# A nanobody against a Chloroflexota NifU domain

The starting design was a 115-residue nanobody (VHH) set against a helical face of its target, a NIF system FeS cluster assembly NifU N-terminal domain-containing protein from unclassified Chloroflexota. The sequence shown may be just one domain of that protein.

Target: MIERSEAARPEARREQQDLYSAAAVDHFTSPRNVGGVEEPDGKGSDTNPACGDRTTITVRLRDGRVTEARFRTFGCVAAIASASVLTELAAGRTAAEARALGPGDVISALGGLPERKEGCALMAVGALRAALVDAQVRARA

Starting nanobody: QVQLQESGGGLVQAGGSLRLSCAVSGIIFSTYDMYWYRQAPGKQRELVAIITRYGQTGYADSAKGRFTISRDNTKNTVYLQMDNLKPEDTAVYYCNAEDESDNYWGQGTQVTVSS

Folding the sequences together gives this model.
């Protein structure tokens, strides 16, 4: 239940209004690539230990390129926005290029994040990298 | 002169545990992905586990739930904790380091699991 547990809290709504860029608000309110890739080539998850938020990313690869990335997040504005933008950044990249995406790339694409929320970008990146390593394992099995 | 030196192999009864280590020198360890492979007699070398330079892990189906890969960048060492060992796990286990350009292999350590 990604959206209800975090998006419904009054604290999260006020944070959206006061602290976030237009890009981050857009990705939170109209997230891209929500859900799971059907029969994914790789699946990975990561958590933010500070708050227990969790993101799962699934990917589809064709000819070594990420053709689709989707996410499910139980988390705050920053967690959902980070995963949303990361799945867009990853699409079309080679697996190596997608793996090299870091929290800074996510934060830059969102126009910044509050300092306390930078761990949410790291969590999204961790989930993507876990999905890509899972895909490596499946391909070599 | 790059060196990957495996240790911790040996003879163990089924159900037992072993911890393999691979000490690495001659590279900037933190910039390499690390792998464990194994090769049983008469079989092709197969992937056992991956740990990336970012810390993400992946496991072959035969290893999931029983084996744990880890790394310590301050000691330039990758580990494979192997629990609930089976005779089918009998093989030479190889450490491998890879980045975008280079690929290095250890000489292997024998693991033998008796029934």
């Amino acid at each position: 239940m990604i959206e209800r547990s975090e998006a419904a809290r009054p604290e999260a709504r006020r944070e959206q209004q006061d602290l976030y860029s237009a890009a981050a608000v857009d990705h939170f309110t109209s997230p891209r690539n929500v859900g799971g890739v059907e029969e994914p080539d790789g699946k990975g998850s990561d958590t933010n230990p500070a708050c227990g938020d969790r993101t799962t990313i699934t990917v589809r690869l064709r000819d070594g390129r990420v053709t689709e990335a989707r996410f499910r997040t139980f988390g705050c504005v920053a967690a959902i926005a980070s995963a949303s933008v990361l799945t867009e950044l990853a699409a079309g990249r080679t697996a190596a290029e997608a793996r090299a995406l870091g929290p800074g790339d996510v934060i830059s694409a969102l126009g910044g994040l509050p300092e306390r929320k930078e761990g949410c970008a790291l969590m999204a990146v961790g989930a993507l990298r876990a999905a890509l390593v899972d895909a490596q394992v499946r391909a070599r099995a | 002169q790059v060196q990957l030196q495996e240790s911790g192999g040996g003879l163990v009864q089924a159900g037992g545990s072993l911890r393999l280590s691979c000490a690495v020198s001659g590279i900037i360890f933190s910039t390499y992905d690390m792998y464990w492979y194994r090769q049983a007699p008469g079989k092709q070398r197969e992937l056992v586990a991956i740990i990336t330079r970012y810390g993400q892990t992946g496991y072959a189906d035969s290893a999931k739930g029983r084996f744990t890969i880890s790394r310590d960048n301050t000691k330039n060492t990758v580990y494979l904790q192997m629990d609930n060992l089976k005779p089918e796990d009998t093989a030479v286990y190889y450490c491998n380091a890879e980045d975008e350009s280079d690929n290095y292999w250890g000489q292997g350590t024998q693991v033998t699991v008796s029934s």

Residues are numbered sequentially along each chain, not by an antibody scheme. All complexes here were modeled, and the binding outcomes are predictions drawn from those models, not measurements.

In the binder's CDR2, I50, T52 and Q56 gathered around target V133, while Y54 lay against target R99 and R129. Target R99 also formed a salt bridge with D33 of CDR1 and sat near the like charge of binder R53. Further along, Y35 of CDR1 met target R140, and framework L47 met target V137 and R140.

Each mutant was built from and compared with the best design so far, called the reference. Replacements always refer to binder residues.

## CDR2 and its neighbors along the target helices

The first mutant combined I50V, G58P and Y59I in CDR2. I50 had rested against target V133, Q136 and V137, while G58 grazed V133 and V137, and Y59 grazed V137. The set was predicted to destabilize the complex severely, and no reliable binding position emerged. Valine may have left a gap, or proline may have strained the backbone, but these effects could not be separated.

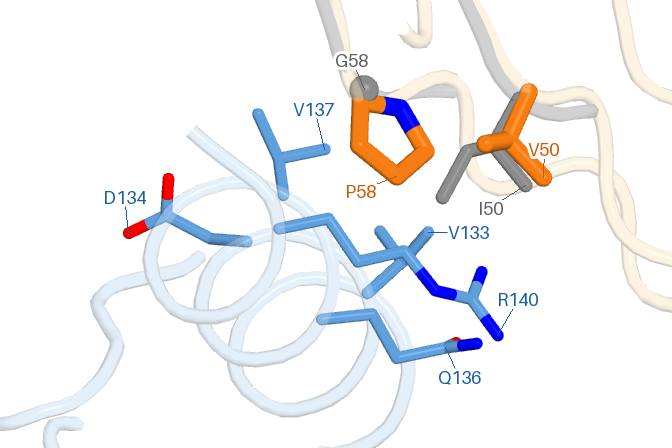
I50V and G58P overlaid on the reference pose near target V133, Q136 and V137, with old side chains gray, new ones orange and target residues blue. Only one of the repeated predictions is pictured each time, with dashes for its possible hydrogen bonds; the text goes by what most predictions agree on, which may be fewer bonds.

Y54N and Q56R in CDR2 came with E98Q in CDR3. Y54 had lain against target R99 and R129, Q56 against R129, A130 and V133, and E98 had only brushed R140. A large loss of stability was predicted, with the binder's placement uncertain. Adding a positive charge and removing a negative one probably suited this arginine-rich surface poorly, and an aromatic ring was lost as well.

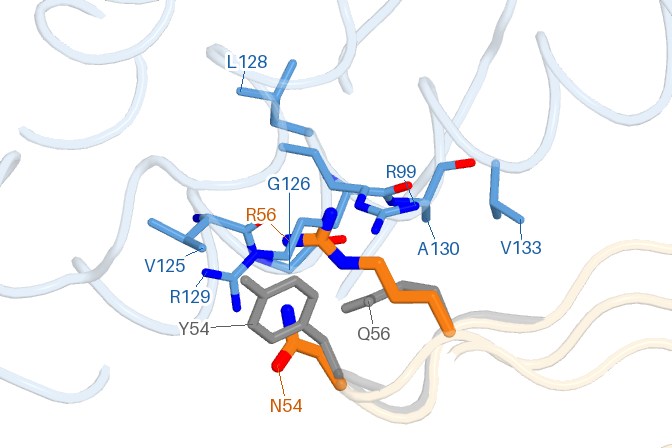
Q56R and Y54N superimposed on the reference pose beside target R99, R129, A130 and V133.

Another mutant paired Y54F, at the ring beside target R99 and R129, with Y59R, at the tyrosine skimming V137. It was predicted to destabilize the complex greatly and yielded no dependable model of the interface. Either the missing hydroxyl or the added positive charge could have been responsible.

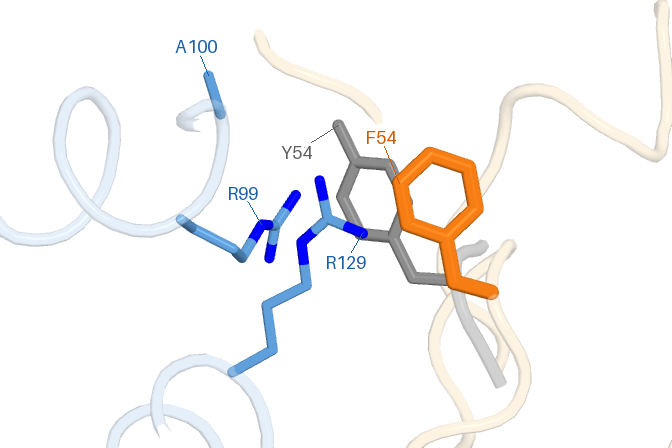
Y54F laid onto the reference pose with target R99, A100 and R129.

Y35F and I50M altered the CDR1 tyrosine against target R140 and the CDR2 isoleucine against V133, Q136 and V137. The predicted complex was far less stable, and its geometry was unresolved. Phenylalanine lacks a hydroxyl for these polar neighbors, and flexible methionine may fit the valines less snugly than isoleucine.

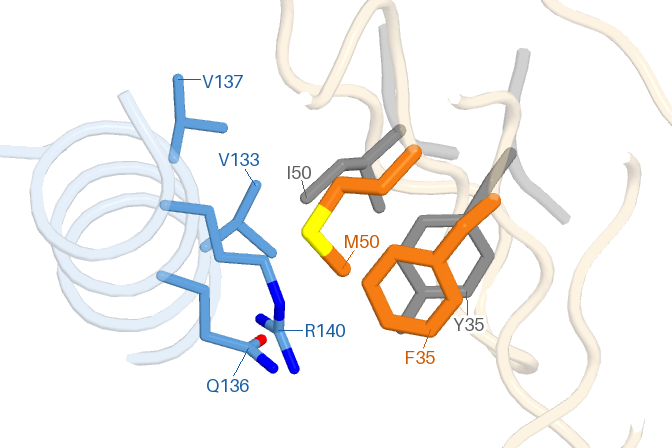
I50M and Y35F with target V133, Q136, V137 and R140.

## The margins of CDR1 and CDR2

I28T changed a CDR1 residue with no lasting target contact, and T57S a CDR2 residue that just reached target V133. Together they were predicted to destabilize the complex sharply, leaving no trustworthy pose. The contacts did not explain so large an effect.

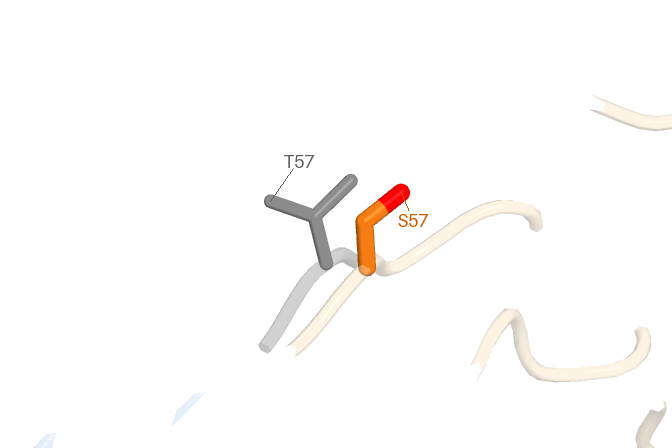
T57S, with no target residue near enough to be drawn.

D33E, Q56W and Y59S were then combined. D33 had held the salt bridge to target R99, Q56 had met R129, A130 and V133, and Y59 had brushed V137. The prediction was a major destabilization, without a settled binding mode. Glutamate keeps the charge but may have misplaced it, and tryptophan may have been too bulky against the helix.

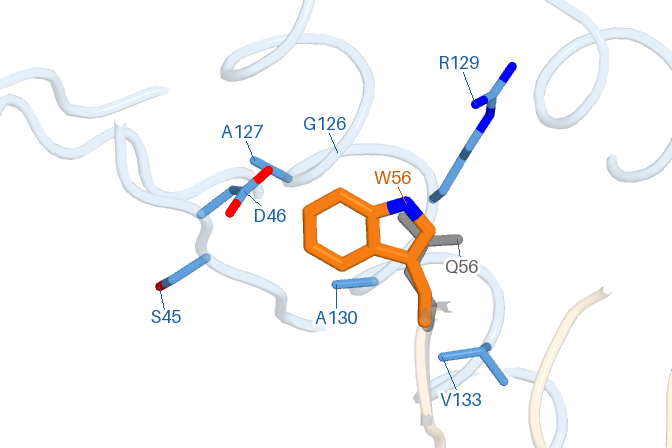
Q56W overlaid on the reference pose among target G126, R129, A130 and V133.

R53W removed the CDR2 charge next to target R99, while Y59M replaced the ring at the edge of V137. This pair was predicted to leave the complex much less stable, and the binder could not be placed reliably. Any relief of repulsion was apparently outweighed, perhaps by tryptophan's bulk or the loss of Y59.

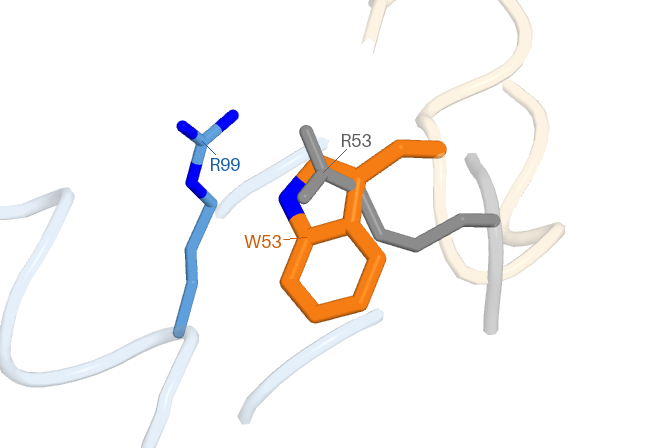
R53W beside target R99.

The next mutant carried R53K, G58A and D99N. R53 had sat near target R99, G58 had grazed V133 and V137, and the binder's own D99, in CDR3, had made no consistent contact. Predicted stability fell steeply, and no clear docking arrangement remained. Lysine kept the like charge near target R99 while D99N made the binder more positive overall, a possible but unproven cause.

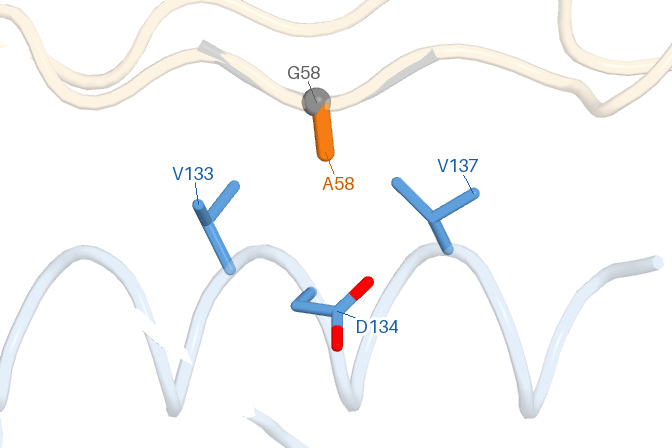
G58A superimposed on the reference pose near target V133, D134 and V137.

T31L in CDR1 was tried with T57S and G58A. T31 had made no persistent contact, T57 had skimmed target V133, and G58 had skimmed V133 and V137. The combination was predicted to stabilize the complex and became the reference.

A58 now sat firmly against both valines, while L31 stayed off the target, S57 remained marginal and binder Q56 lost its contact with V133. The added methyl group plausibly filled a small hydrophobic gap, though it cannot take sole credit. T57S and G58A had each appeared in a rejected mutant, so their effects seemed to depend on the accompanying replacements.

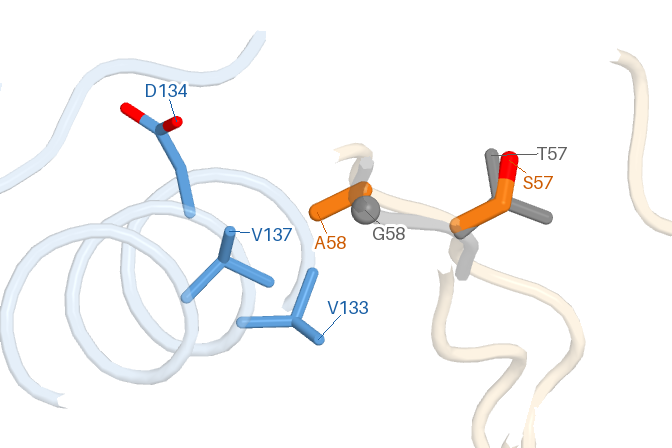
G58A and T57S with target V133, D134 and V137.

## The surface around target R99 and V133

T52I was made alone, at a CDR2 threonine that had leaned on target V133. A more stable complex was predicted, and the replacement was carried forward. I52 kept the V133 contact and also reached target R99. Isoleucine is branched like threonine but larger and nonpolar, which likely let it cover both the valine and the hydrocarbon stem of the arginine.

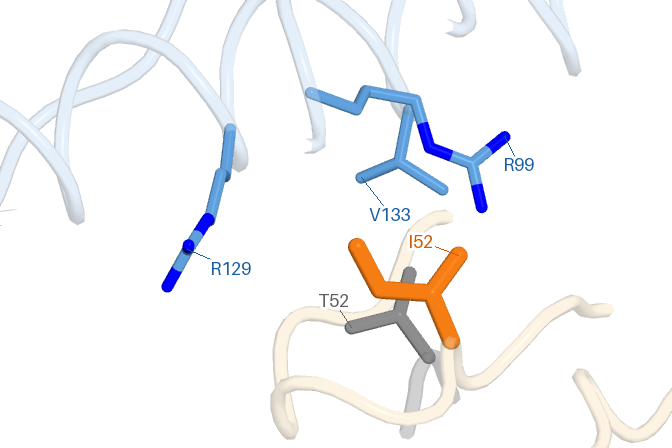
T52I among target R99, R129 and V133.

I52G and A58L followed, changing the isoleucine between target R99 and V133 and the alanine against V133 and V137. They were predicted to destabilize the complex drastically, and no credible pose was found. Glycine probably opened a cavity, while leucine may have overfilled a space suited to a methyl group.

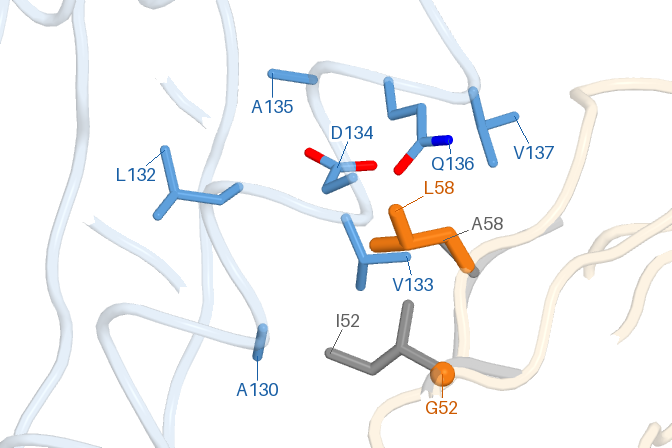
A58L and I52G laid onto the reference pose along target A130, V133, D134 and V137.

Y54H replaced a tyrosine that, in this reference, touched target R99, A100 and R129. It was predicted to destabilize the complex and was set aside. H54 retained only R129, suggesting that the smaller, more polar ring was a poorer partner for this patch.

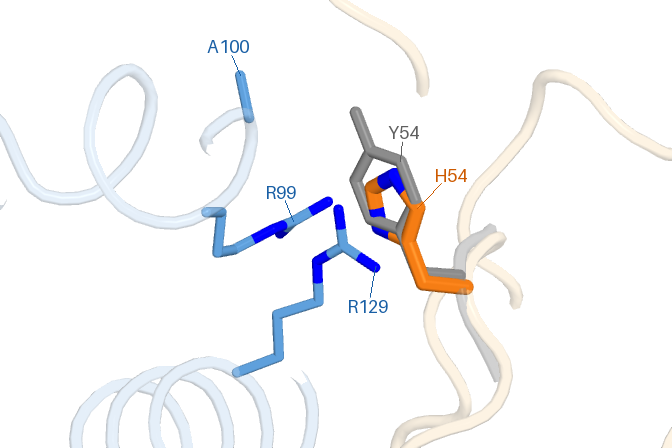
Y54H with target R99, A100 and R129.

R53L was paired with D99N, replacing the arginine near target R99 and the CDR3 aspartate that had no regular partner. This mutant was predicted to stabilize the complex and took over as the reference. L53 touched target R99 lightly, and binder N99 still made no sustained contact. Removing the repulsion with a moderately sized neutral residue was a likely reason, consistent with the poorer lysine and tryptophan mutants. Neither replacement was tested alone, however.

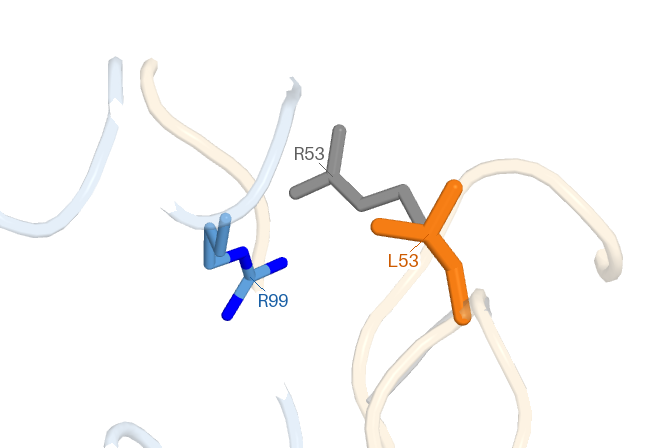
R53L next to target R99.

## The charged and aromatic rim

E98W changed the CDR3 glutamate, which by now formed a salt bridge with target R140. On its own, it was predicted to destabilize the complex heavily. W98 found no stable contact with the target, so the mutant appeared to give up a charge pair and gain nothing in return.

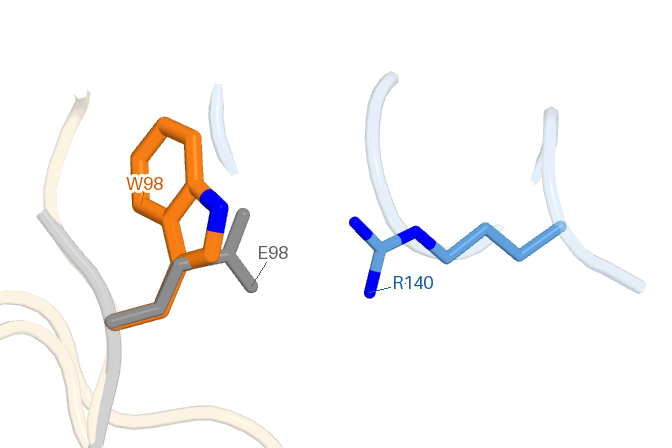
E98W near target R140.

Y54W enlarged the CDR2 ring, which in the current reference lay against target R129 alone. The complex was predicted to lose stability, even though W54 reached R99 and A100 as well as R129. Broader contact did not account for that result. Since histidine had also fallen short, tyrosine's particular shape or hydroxyl may have suited the site best.

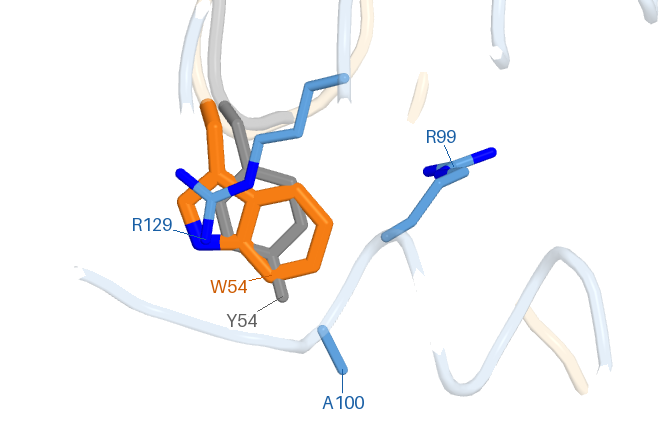
Y54W with target R99, A100 and R129.

Q56I and Y59N replaced the glutamine against target R129 and A130 and the tyrosine bordering V137. Strong destabilization was predicted, with no well-defined placement of the binder. A branched nonpolar residue may have fitted poorly beside R129. Y59 may also have supported the binder's own structure, since every mutant altering it fared badly, though it was never changed alone.

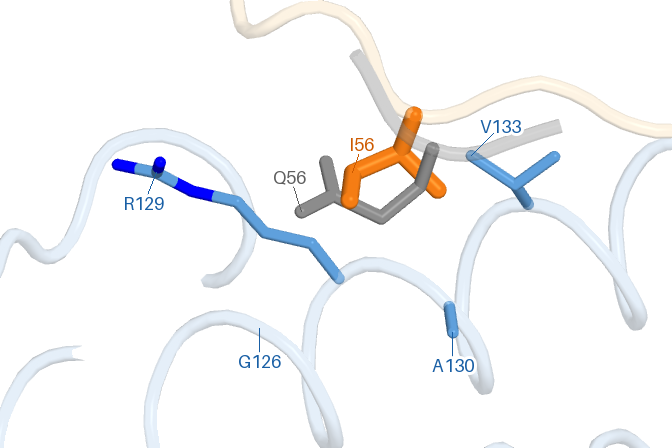
Q56I among target G126, R129, A130 and V133.

D33A removed the CDR1 carboxylate paired with target R99. This single replacement was predicted to destabilize the complex profoundly, and the binder no longer adopted a convincing position. The salt bridge probably anchored this end of the interface.

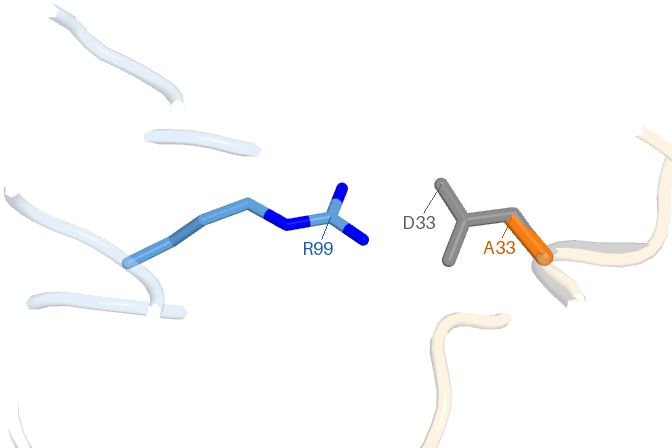
D33A overlaid on the reference pose beside target R99.

Y35W was combined with A58I. Y35 had rested on target R140 and by this stage hydrogen-bonded to Q136, while A58 had sat against V133 and V137. The pair was predicted to destabilize the complex severely, leaving the interface undefined. Tryptophan lacks the bonding hydroxyl, and isoleucine, like leucine earlier, may have crowded the valines.

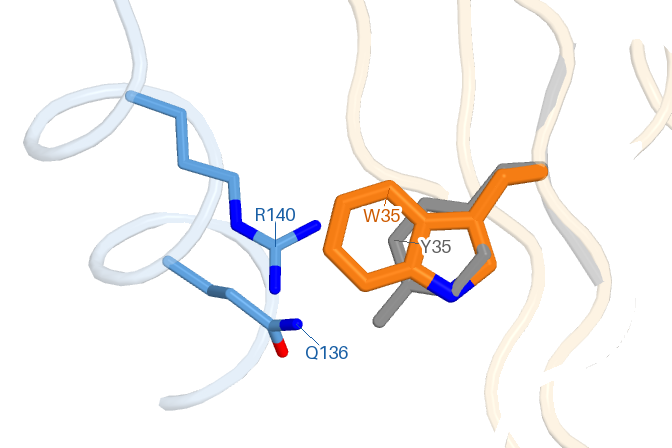
Y35W superimposed on the reference pose with target Q136 and R140.

## The resulting complex

The best design was the reference established by R53L and D99N, which also carried T31L, T52I, T57S and G58A. It was predicted to form a far more stable complex than the starting nanobody, although confidence in its modeled interface was only moderate.

Final nanobody: QVQLQESGGGLVQAGGSLRLSCAVSGIIFSLYDMYWYRQAPGKQRELVAIIILYGQSAYADSAKGRFTISRDNTKNTVYLQMDNLKPEDTAVYYCNAENESDNYWGQGTQVTVSS

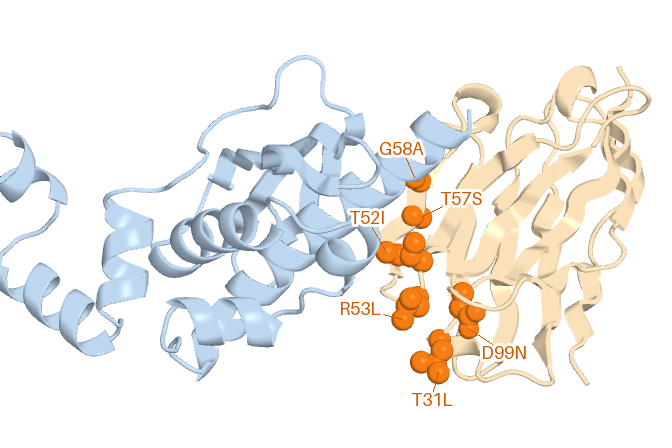
The whole final complex, with the target pale blue, the binder pale orange and side chains differing from the start shown as orange spheres.

## What the target asks of a binder

The predictions favored nonpolar cover over target V133 and V137, supplied by binder L47, I50, I52 and A58. Isoleucine at position 52 was the only gain isolated by a single replacement. Position 58 appeared to suit alanine, since mutants with proline, leucine or isoleucine there all scored as much less stable in the models, albeit alongside other changes.

On either side of that patch, the predictions favored acidic partners for the target's arginines: binder D33 for R99 and E98 for R140. Replacing either alone with a nonpolar residue brought a large predicted loss. Binder Y35 hydrogen-bonded to target Q136 and framework Y37 to R140, while Y54 and Q56 lay against R129. Tyrosine was preferred to both histidine and tryptophan at position 54, and neutral leucine appeared to suit position 53.

The models argued against breaking either salt bridge and, more tentatively, against positive charge near the target's arginines, extra bulk at positions 35, 56 and 58, and replacement of binder Y59.